User: What is the target?

Model: It is a Cocleimonas protein annotated as containing the C-terminal domain of a His/Gly/Thr/Pro-type tRNA ligase, and the sequence may cover just one domain.

User: The binder is a nanobody, numbered sequentially along its chain rather than by an antibody scheme.

The target sequence is: MYLSQSNIDELREKVEHGGGFQIALVPMQSETFLNVKLATDQLYQDLINEGLTVLVDDRKQKPQNKFEVIAFLKIHHRVVISSRSISAKVYEYKDLKTDEFEKIPQTSVVEFLKKRVFDAHNN

The starting design is: QVQLQESGGGLVQAGGSLRLSCAASGSLSSNYSMGWYRQAPGKQREFVAISLLEREYYAGSVKGRFTISRDNAKNTVYLQMNSLEPEDTAVYYCNVQLDDDNYWGQGTQVTVSA

In silico complex, binder last:
């Protein structure tokens, strides 16, 4: 699901009633960098096809504002996508419960996220 | 830091084909996207095709007619344009996205006559 300013309160209500998102994708400057937009859209589709619940915050906002909404929606797994990280063939992952940070190879990011969501569910 | 040189534009009759080339040189990292945009007179520049992370993406208006390909050893991207229509008439620009930068070529004119 792609975030809009008009649906944030509705989404919080869903989170309070047992609905929510496992993963947040945060593209950086996707309005300027087509590679960021395309890579984000592709990762979103790959994750949805694996049955994961995913929120994309592609709003034209400062990163801190996006991170605050992700915290407000109680999402645990955050992935940042930037033109620089794409050039390095990685995505920037953060576990928002443990504050653990990791650069994940783009070729393994889907399997990495599946494992983290599965492990969190069983614990 | 990154220089782009397009070639292969020209005049062609409707239904014809052209192949554009773009060679990149300068300070290139190990991974960057290469693509094509176009601008017709009086219109905004629009996306045509991009090669990104070993995938190819196309604008809907050119899908099935245009093919992007890439030779990484030469830092060169190609656009094979088949079944050309007068509406494909534009200046075609090469684009590289690398780190936090966008690089553009000077463009090559493609003109499709009826």
């Amino acid at each position: 699901m792609y975030l809009s300013q008009s649906n944030i309160d509705e989404l919080r209500e869903k989170v309070e009633h047992g609905g929510g998102f496992q993963i947040a994708l945060v593209p950086m400057q996707s309005e300027t960098f087509l590679n960021v937009k395309l890579a984000t859209d592709q990762l979103y589709q790959d994750l949805i096809n694996e049955g994961l619940t995913v929120l994309v915050d592609d709003r034209k906002q400062k990163p801190q504002n996006k991170f605050e909404v992700i915290a407000f929606l109680k999402i645990h797994h955050r992935v940042v996508i930037s033109s620089r990280s794409i050039s390095a063939k990685v995505y920037e992952y953060k576990d928002l419960k443990t504050d653990e940070f990791e650069k994940i190879p783009q070729t393994s990011v889907v399997e990495f996220l599946k494992k983290r969501v599965f492990d969190a569910h069983n614990n | 830091q990154v220089q782009l040189q397009e070639s292969g534009g020209g005049l062609v009759q409707a239904g014809g084909s052209l192949r554009l080339s773009c060679a990149a040189s300068g300070s290139l990292s190990s991974n960057y996207s290469m693509g094509w945009y176009r601008q017709a007179p009086g219109k905004q520049r629009e996306f045509v095709a991009i090669s990104l992370l070993e995938r190819e993406y196309y604008a809907g208006s050119v899908k099935g007619r245009f093919t992007i390909s890439r030779d990484n050893a030469k830092n060169t991207v190609y656009l094979q344009m088949n079944s050309l229509e007068p509406e494909d008439t534009a200046v075609y620009y090469c684009n590289v996205q690398l780190d936090d930068d966008n690089y553009w070529g000077q463009g090559t004119q493609v003109t499709v006559s009826a």

Where does it sit?

Model: It lies across two helical stretches of the target, one bearing L34, N35, L38 and Q42, the other S83, R84, I86 and S87, with loop residues F33 and K89 alongside. All structures and effects on binding here come from a prediction model's assessment of the interface, not from measurement.

User: The first trial combines the binder mutations S33G and R55D. S33 in CDR1 grazes the target's N35, while R55 in CDR2 lies against Q42 and hydrogen-bonds to it. What happens?

Model: The variant ranks far lower than the starting design, and the model cannot place it reliably. Aspartate may be too short to reach Q42, and glycine may loosen CDR1.

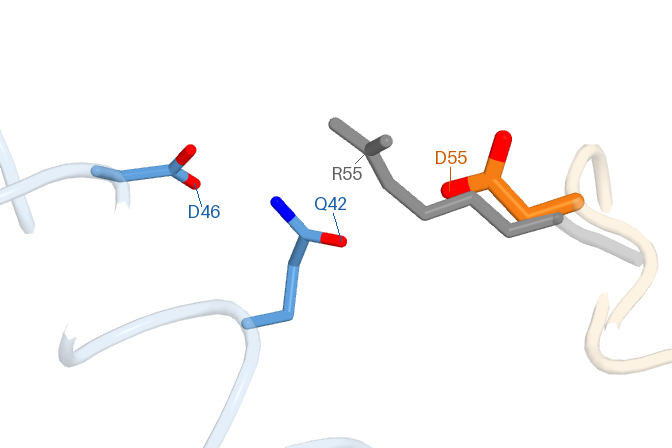
R55D, laid onto the earlier design's pose near Q42 and D46, with the old side chain gray, the new one orange and target residues blue. In every panel, a dashed line is a polar contact in that particular model; a bond that most other predictions lack is treated as absent in the text.

User: What about R55H with D101M? The binder's D101, in CDR3, only brushes the target's F33.

Model: The predicted effect is strongly negative, with no dependable pose. Both trials so far remove the long, positive arginine, which suggests it matters, though neither isolates it.

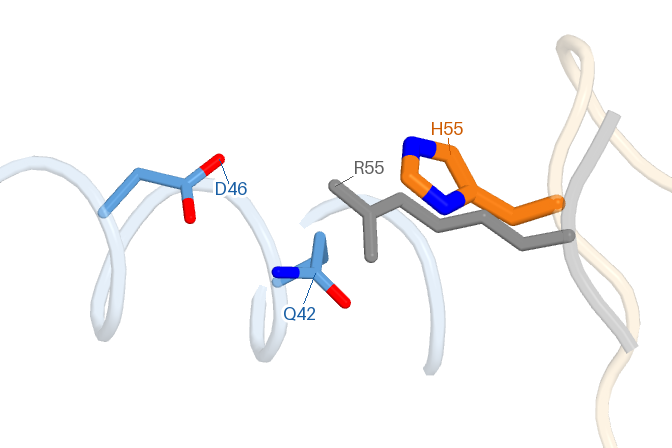
R55H beside the target's Q42 and D46.

User: Next are N31T and D100T. N31 in CDR1 hydrogen-bonds with the target's I86 and S87 and rests against S87 and K89. D100 in CDR3 forms a salt bridge with the target's R84.

Model: This ranks lower, and its placement is uncertain. Threonine cannot supply the negative charge that pairs with R84, a plausible cost, although N31T may contribute.

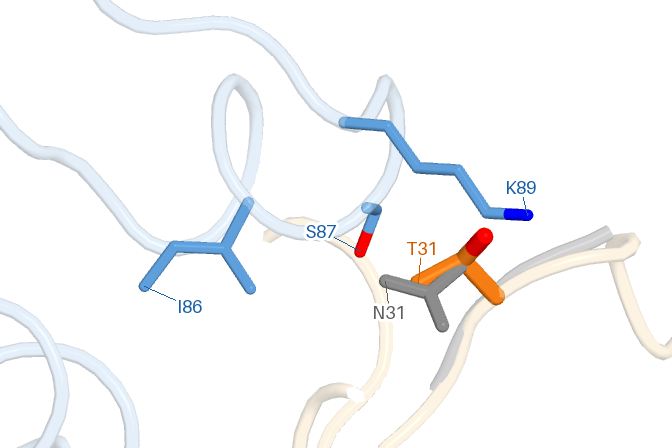
N31T with the target's I86, S87 and K89.

User: And S30P with L53I? S30 in CDR1 skims the target's S87, and L53 in CDR2 leans on I86.

Model: The predicted effect is negative, without a trustworthy pose. Proline restricts the backbone and isoleucine branches close to it, so either could disturb its loop.

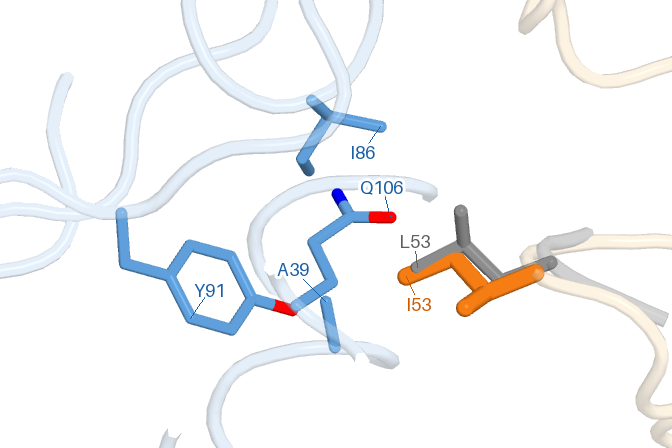
L53I among the target's A39, I86, Y91 and Q106.

User: What does N31H do alone, replacing the asparagine that meets I86, S87 and K89?

Model: It ranks higher and becomes the best design so far. Yet H31 makes no consistent contact with the target in this model, so the contacts do not explain the gain.

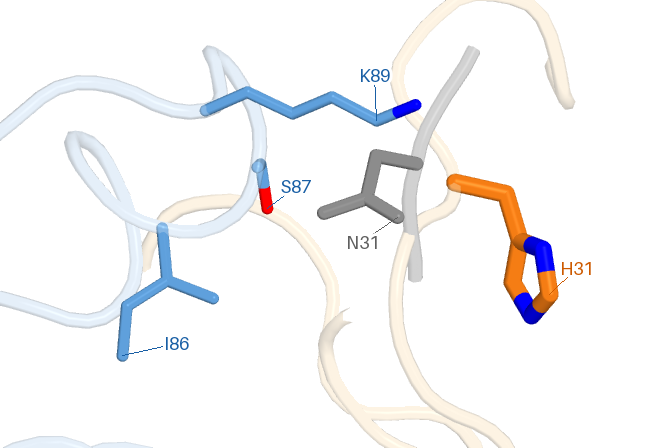
N31H near the target's I86, S87 and K89.

User: Building on N31H, the next trial has Y32R and L52F. Y32 in CDR1 has no regular target contact, while L52 in CDR2 sits against N35.

Model: The ranking falls a long way, and no clear binding pose emerges. Phenylalanine might crowd N35, or arginine might bring unwelcome positive charge near the target's K89.

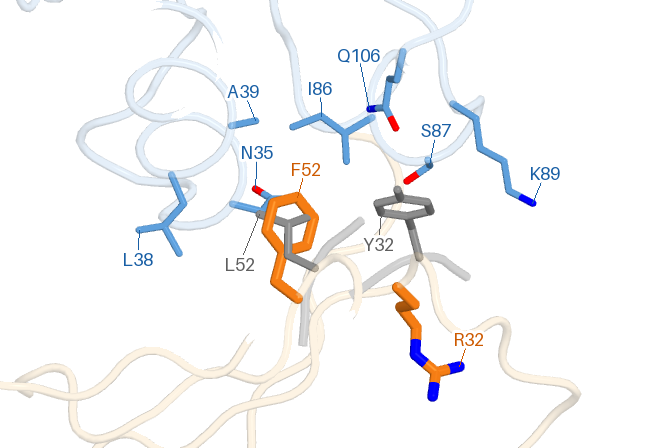
L52F and Y32R, with target residues including N35, L38 and K89.

User: Suppose Y32F comes with L98P, where L98 in CDR3 just reaches the target's S87?

Model: That variant ranks far lower and cannot be positioned with confidence. Proline could distort CDR3 right beside the binder's Q97 and D99, which both contact the target, but Y32F is not ruled out.

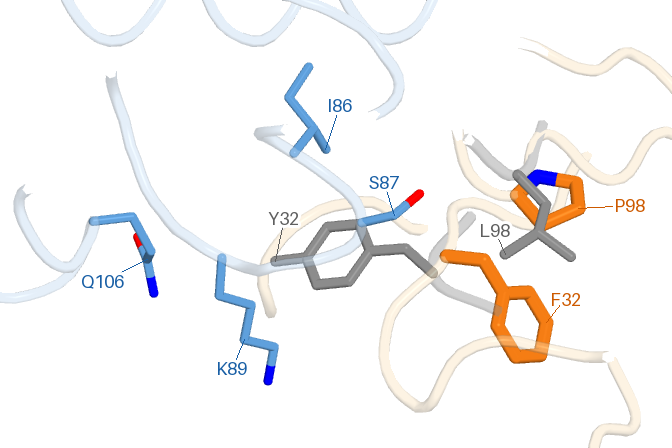
Y32F and L98P near the target's I86, S87 and K89.

User: How about Y57F and D99S? Y57 in CDR2 rests on the target's L38, and D99 in CDR3 hydrogen-bonds through its backbone to S83 and S87.

Model: The predicted effect is strongly negative, and the pose is unresolved. The earlier contacts offer little explanation, since phenylalanine keeps the ring and serine could make the same backbone bonds.

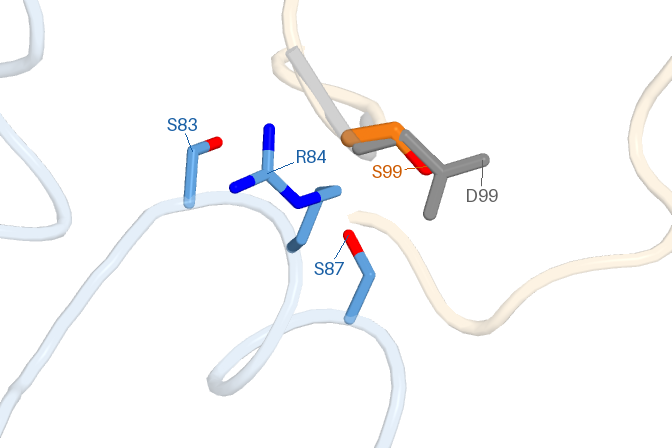
D99S with the target's S83, R84 and S87.

User: What about Y32T alone, at that position with no regular contact?

Model: The ranking is essentially unchanged, so the mutation is not kept. T32 also stays off the target. Elsewhere, the binder's H31 gains a hydrogen bond to K89, while D100 stops nestling against R84. An aromatic ring seems dispensable at position 32.

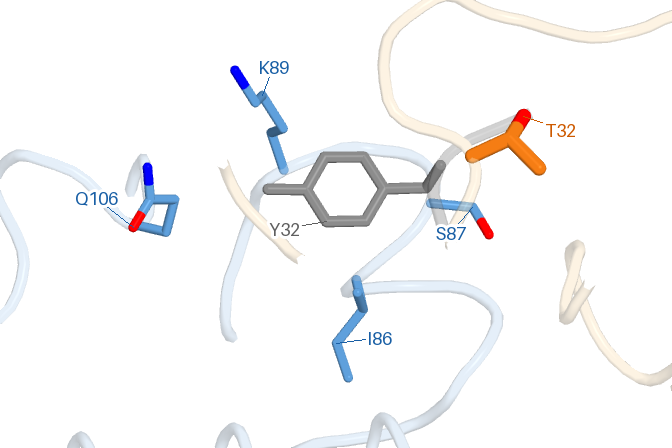
Y32T near the target's I86, S87, K89 and Q106.

User: Next come I50V and L98T. I50 in CDR2 contacts the target's L38, and L98 lightly touches S87.

Model: This ranks far lower, with no reliable placement. Both mutations shrink hydrophobic side chains, which might weaken support for the loops, but their effects cannot be separated.

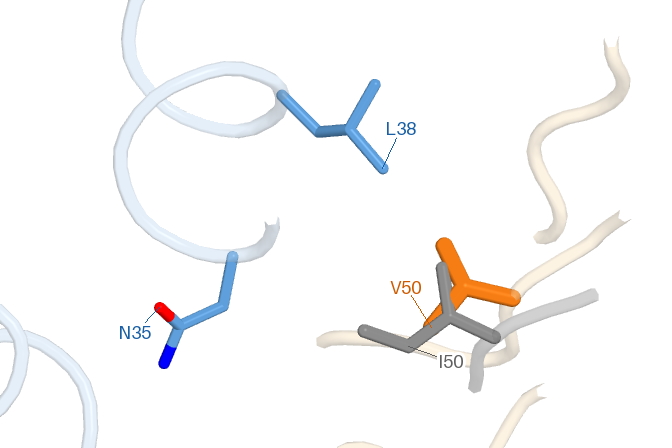
I50V by the target's N35 and L38.

User: And Q97E with D101N? Q97 in CDR3 lies against the target's N35 and hydrogen-bonds to its backbone, while D101 brushes F33.

Model: The predicted effect is negative, and the model settles on no convincing pose. Glutamate may put a poorly compensated charge near the hydrophobic F33 and L34, though D101N could share the blame.

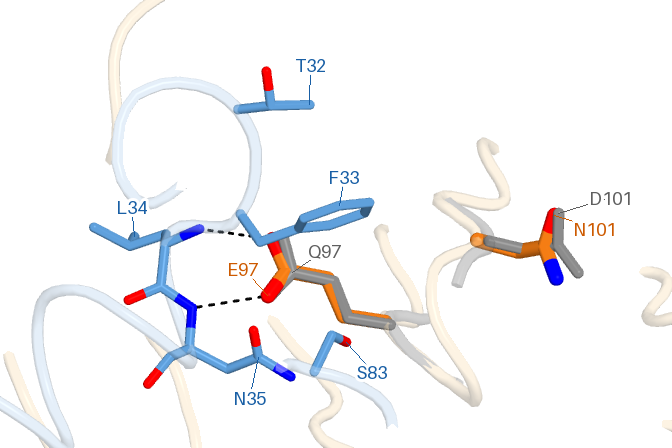
Q97E and D101N, with target residues including F33, L34 and N35.

User: What if Q97I replaces that glutamine, together with N102F? N102, also in CDR3, lies against the target's F33.

Model: The pair ranks higher and joins N31H in the best design so far. I97 gives up the hydrogen bond but fits against F33 and N35, while F102 covers T32 and F33. The binder's D99 gains a salt bridge with R84 and L53 reaches K89, though D100 loses its snug fit against R84. More nonpolar contact around F33 is a likely reason, but neither mutation can be credited alone.

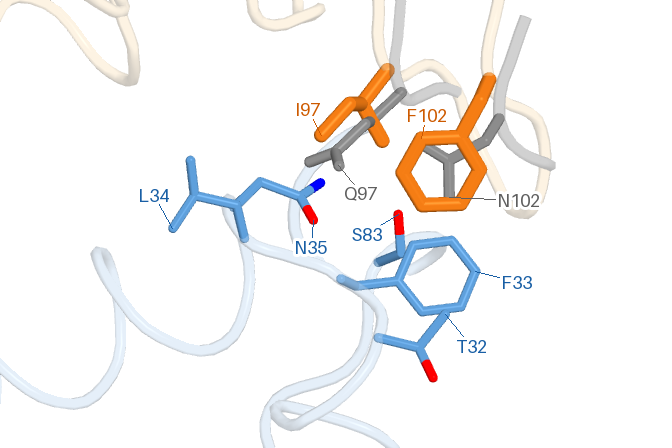
Q97I and N102F, with target residues including T32, F33 and N35.

User: From there, the trial is D99L with F102Q. D99 has that salt bridge to R84 and its backbone bonds to S83 and S87. F102 covers T32 and F33.

Model: The predicted effect is positive, and both are carried forward. L99 keeps the backbone bonds and lies against R84 and S87. Q102 still meets F33 and hydrogen-bonds to the backbone of T32. The binder's H31 gains a backbone-to-backbone bond with S87, D100 settles against R84 again, and L53 leaves K89.

Leucine may suit the nonpolar stem of R84 while D100 handles its charge, although the new bond from Q102 could matter as much.

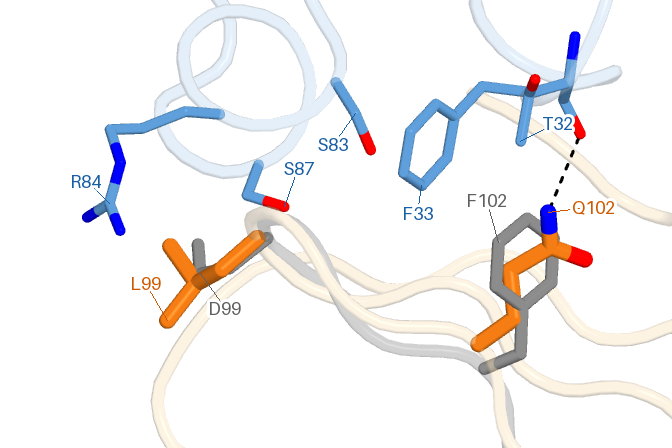
D99L and F102Q with the target's T32, F33, S83, R84 and S87.

User: What about S33Q and I50V on this design? S33 grazes the target's N35, and I50 now only skims L34 and L38.

Model: It ranks lower. Even so, Q33 lies against N35 and hydrogen-bonds to its backbone, V50 meets L38, and the binder's R55 gains a salt bridge with D46. These added contacts do not explain the drop, although both variants containing I50V have lost ground.

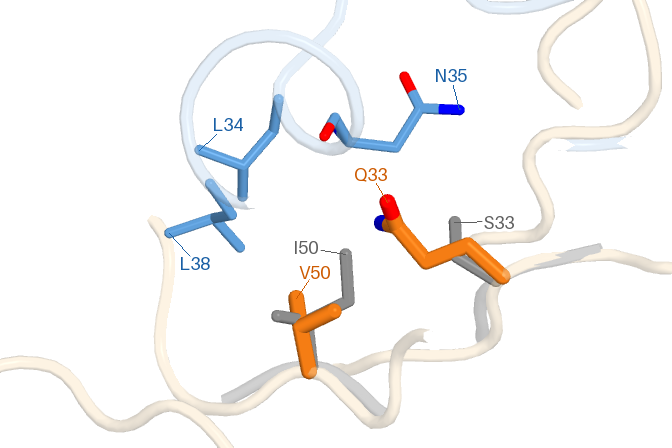
S33Q and I50V by the target's L34, N35 and L38.

User: Next is S30A with L53I. S30 now sits against the target's S87, and L53 against I86 and Q106.

Model: The predicted effect is strongly negative. A30 hardly reaches S87, and I53 keeps Q106 but loses I86. Leucine's shape may be better for reaching I86, which would fit the earlier L53I trial, but both trials also remove S30.

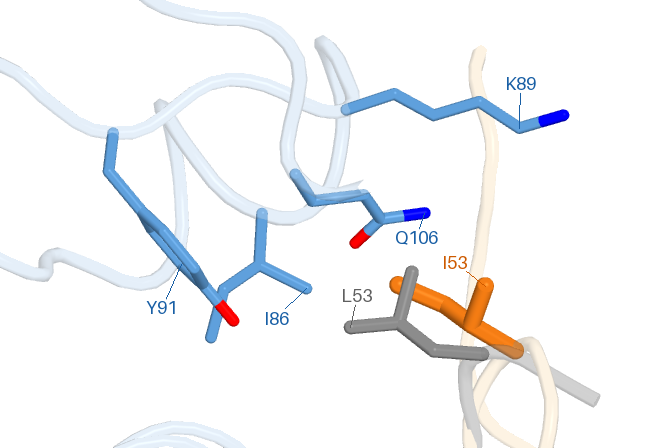
L53I among the target's I86, K89, Y91 and Q106.

User: And H31E? H31 now hydrogen-bonds through its backbone to the target's S87 and rests against S87 and K89.

Model: The two rank about level, so histidine stays. E31 preserves those contacts and adds a salt bridge with K89, while the binder's Y57 gains a hydrogen bond to Q42. The cost of drawing the charges away from water may offset the bridge.

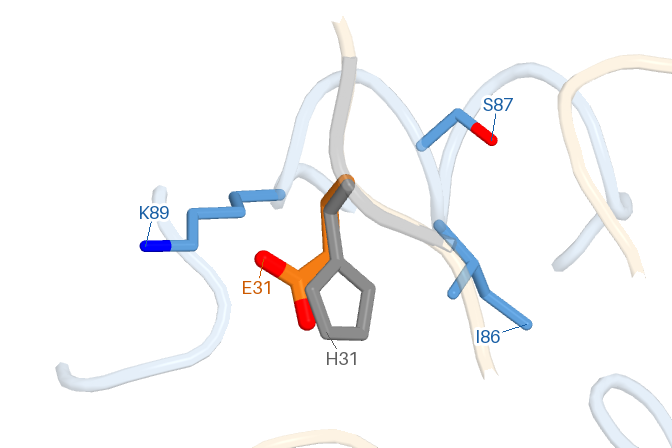
H31E with the target's I86, S87 and K89.

User: What does D101M do by itself, given that D101 only brushes F33?

Model: The predicted effect is neutral, and it is not kept. M101 touches F33 just as lightly, and the binder's L99 loses its contact with R84. This points toward R55H as the cause of that earlier pair's fall, though the surrounding design has since changed.

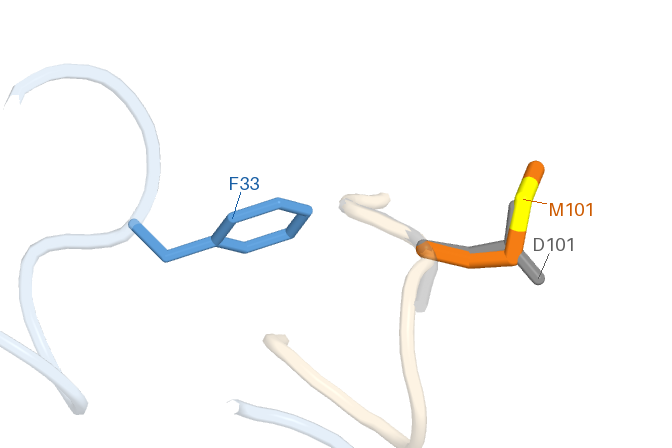
D101M beside the target's F33.

User: How do L53Y and R55I fare? L53 leans on the target's I86 and Q106, and R55 on Q42.

Model: Together they rank lower. Y53 keeps both contacts and adds a hydrogen bond to the backbone of I86, but I55 scarcely reaches Q42. The binder's I50 moves closer to L34 and L38, while L99 loses R84. Removing the arginine is a plausible cause, consistent with R55D and R55H, though never tested alone.

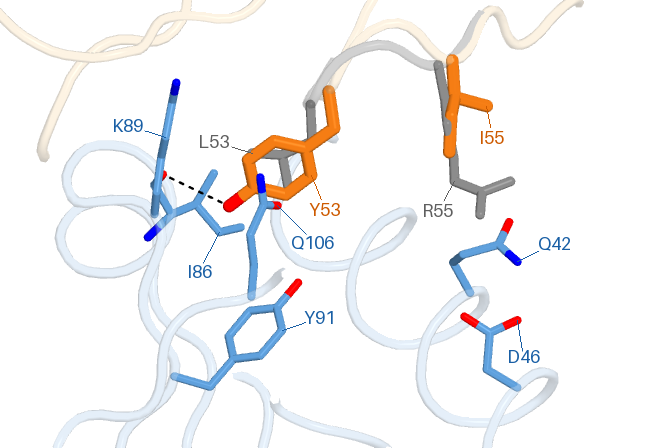
L53Y and R55I, with target residues including Q42, I86 and Q106.

User: Which design is best overall?

Model: It is the one reached with D99L and F102Q, which differs from the start by N31H, Q97I, D99L and N102Q. It ranks far higher than the start, with a confidently predicted interface.

Its sequence is: QVQLQESGGGLVQAGGSLRLSCAASGSLSSHYSMGWYRQAPGKQREFVAISLLEREYYAGSVKGRFTISRDNAKNTVYLQMNSLEPEDTAVYYCNVILLDDQYWGQGTQVTVSA

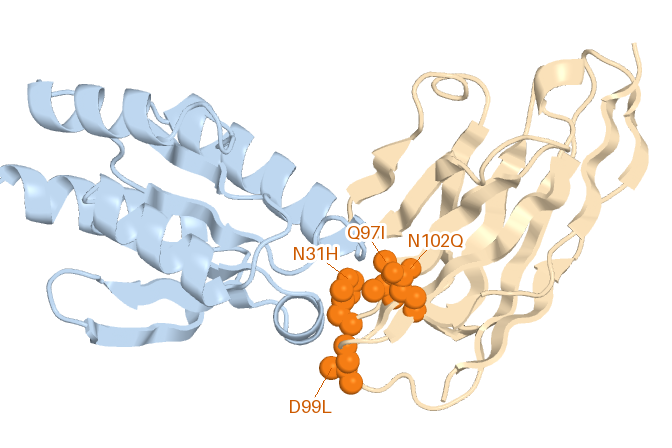
The final complex, with the target pale blue, the binder pale orange and side chains that differ from the start as orange spheres.

User: So what does this target want from a binder?

Model: The predictions favor a CDR3 that spans from the target's F33 to R84. It has hydrophobic I97 against F33 and N35, L99 against R84 and S87 with backbone bonds to S83 and S87, acidic D100 paired with R84, and polar Q102 reaching the backbone of T32.

In CDR1, they favor small, polar S30 by S87 and histidine at 31, where glutamate does about as well. The remaining support comes from framework F47 on the target's L34 and, in CDR2, L52 on N35, L53 on I86 and Q106, aromatic Y57 on L38, and the long R55 on Q42. Binder positions 32 and 101 each tolerate the one substitution tested alone.

The predictions disfavor replacing R55, shrinking I50, putting isoleucine at 53, charge at 97 or proline at 30 or 98, though all these cautions come from paired mutations. An extra hydrogen bond or salt bridge does not by itself mean better predicted binding.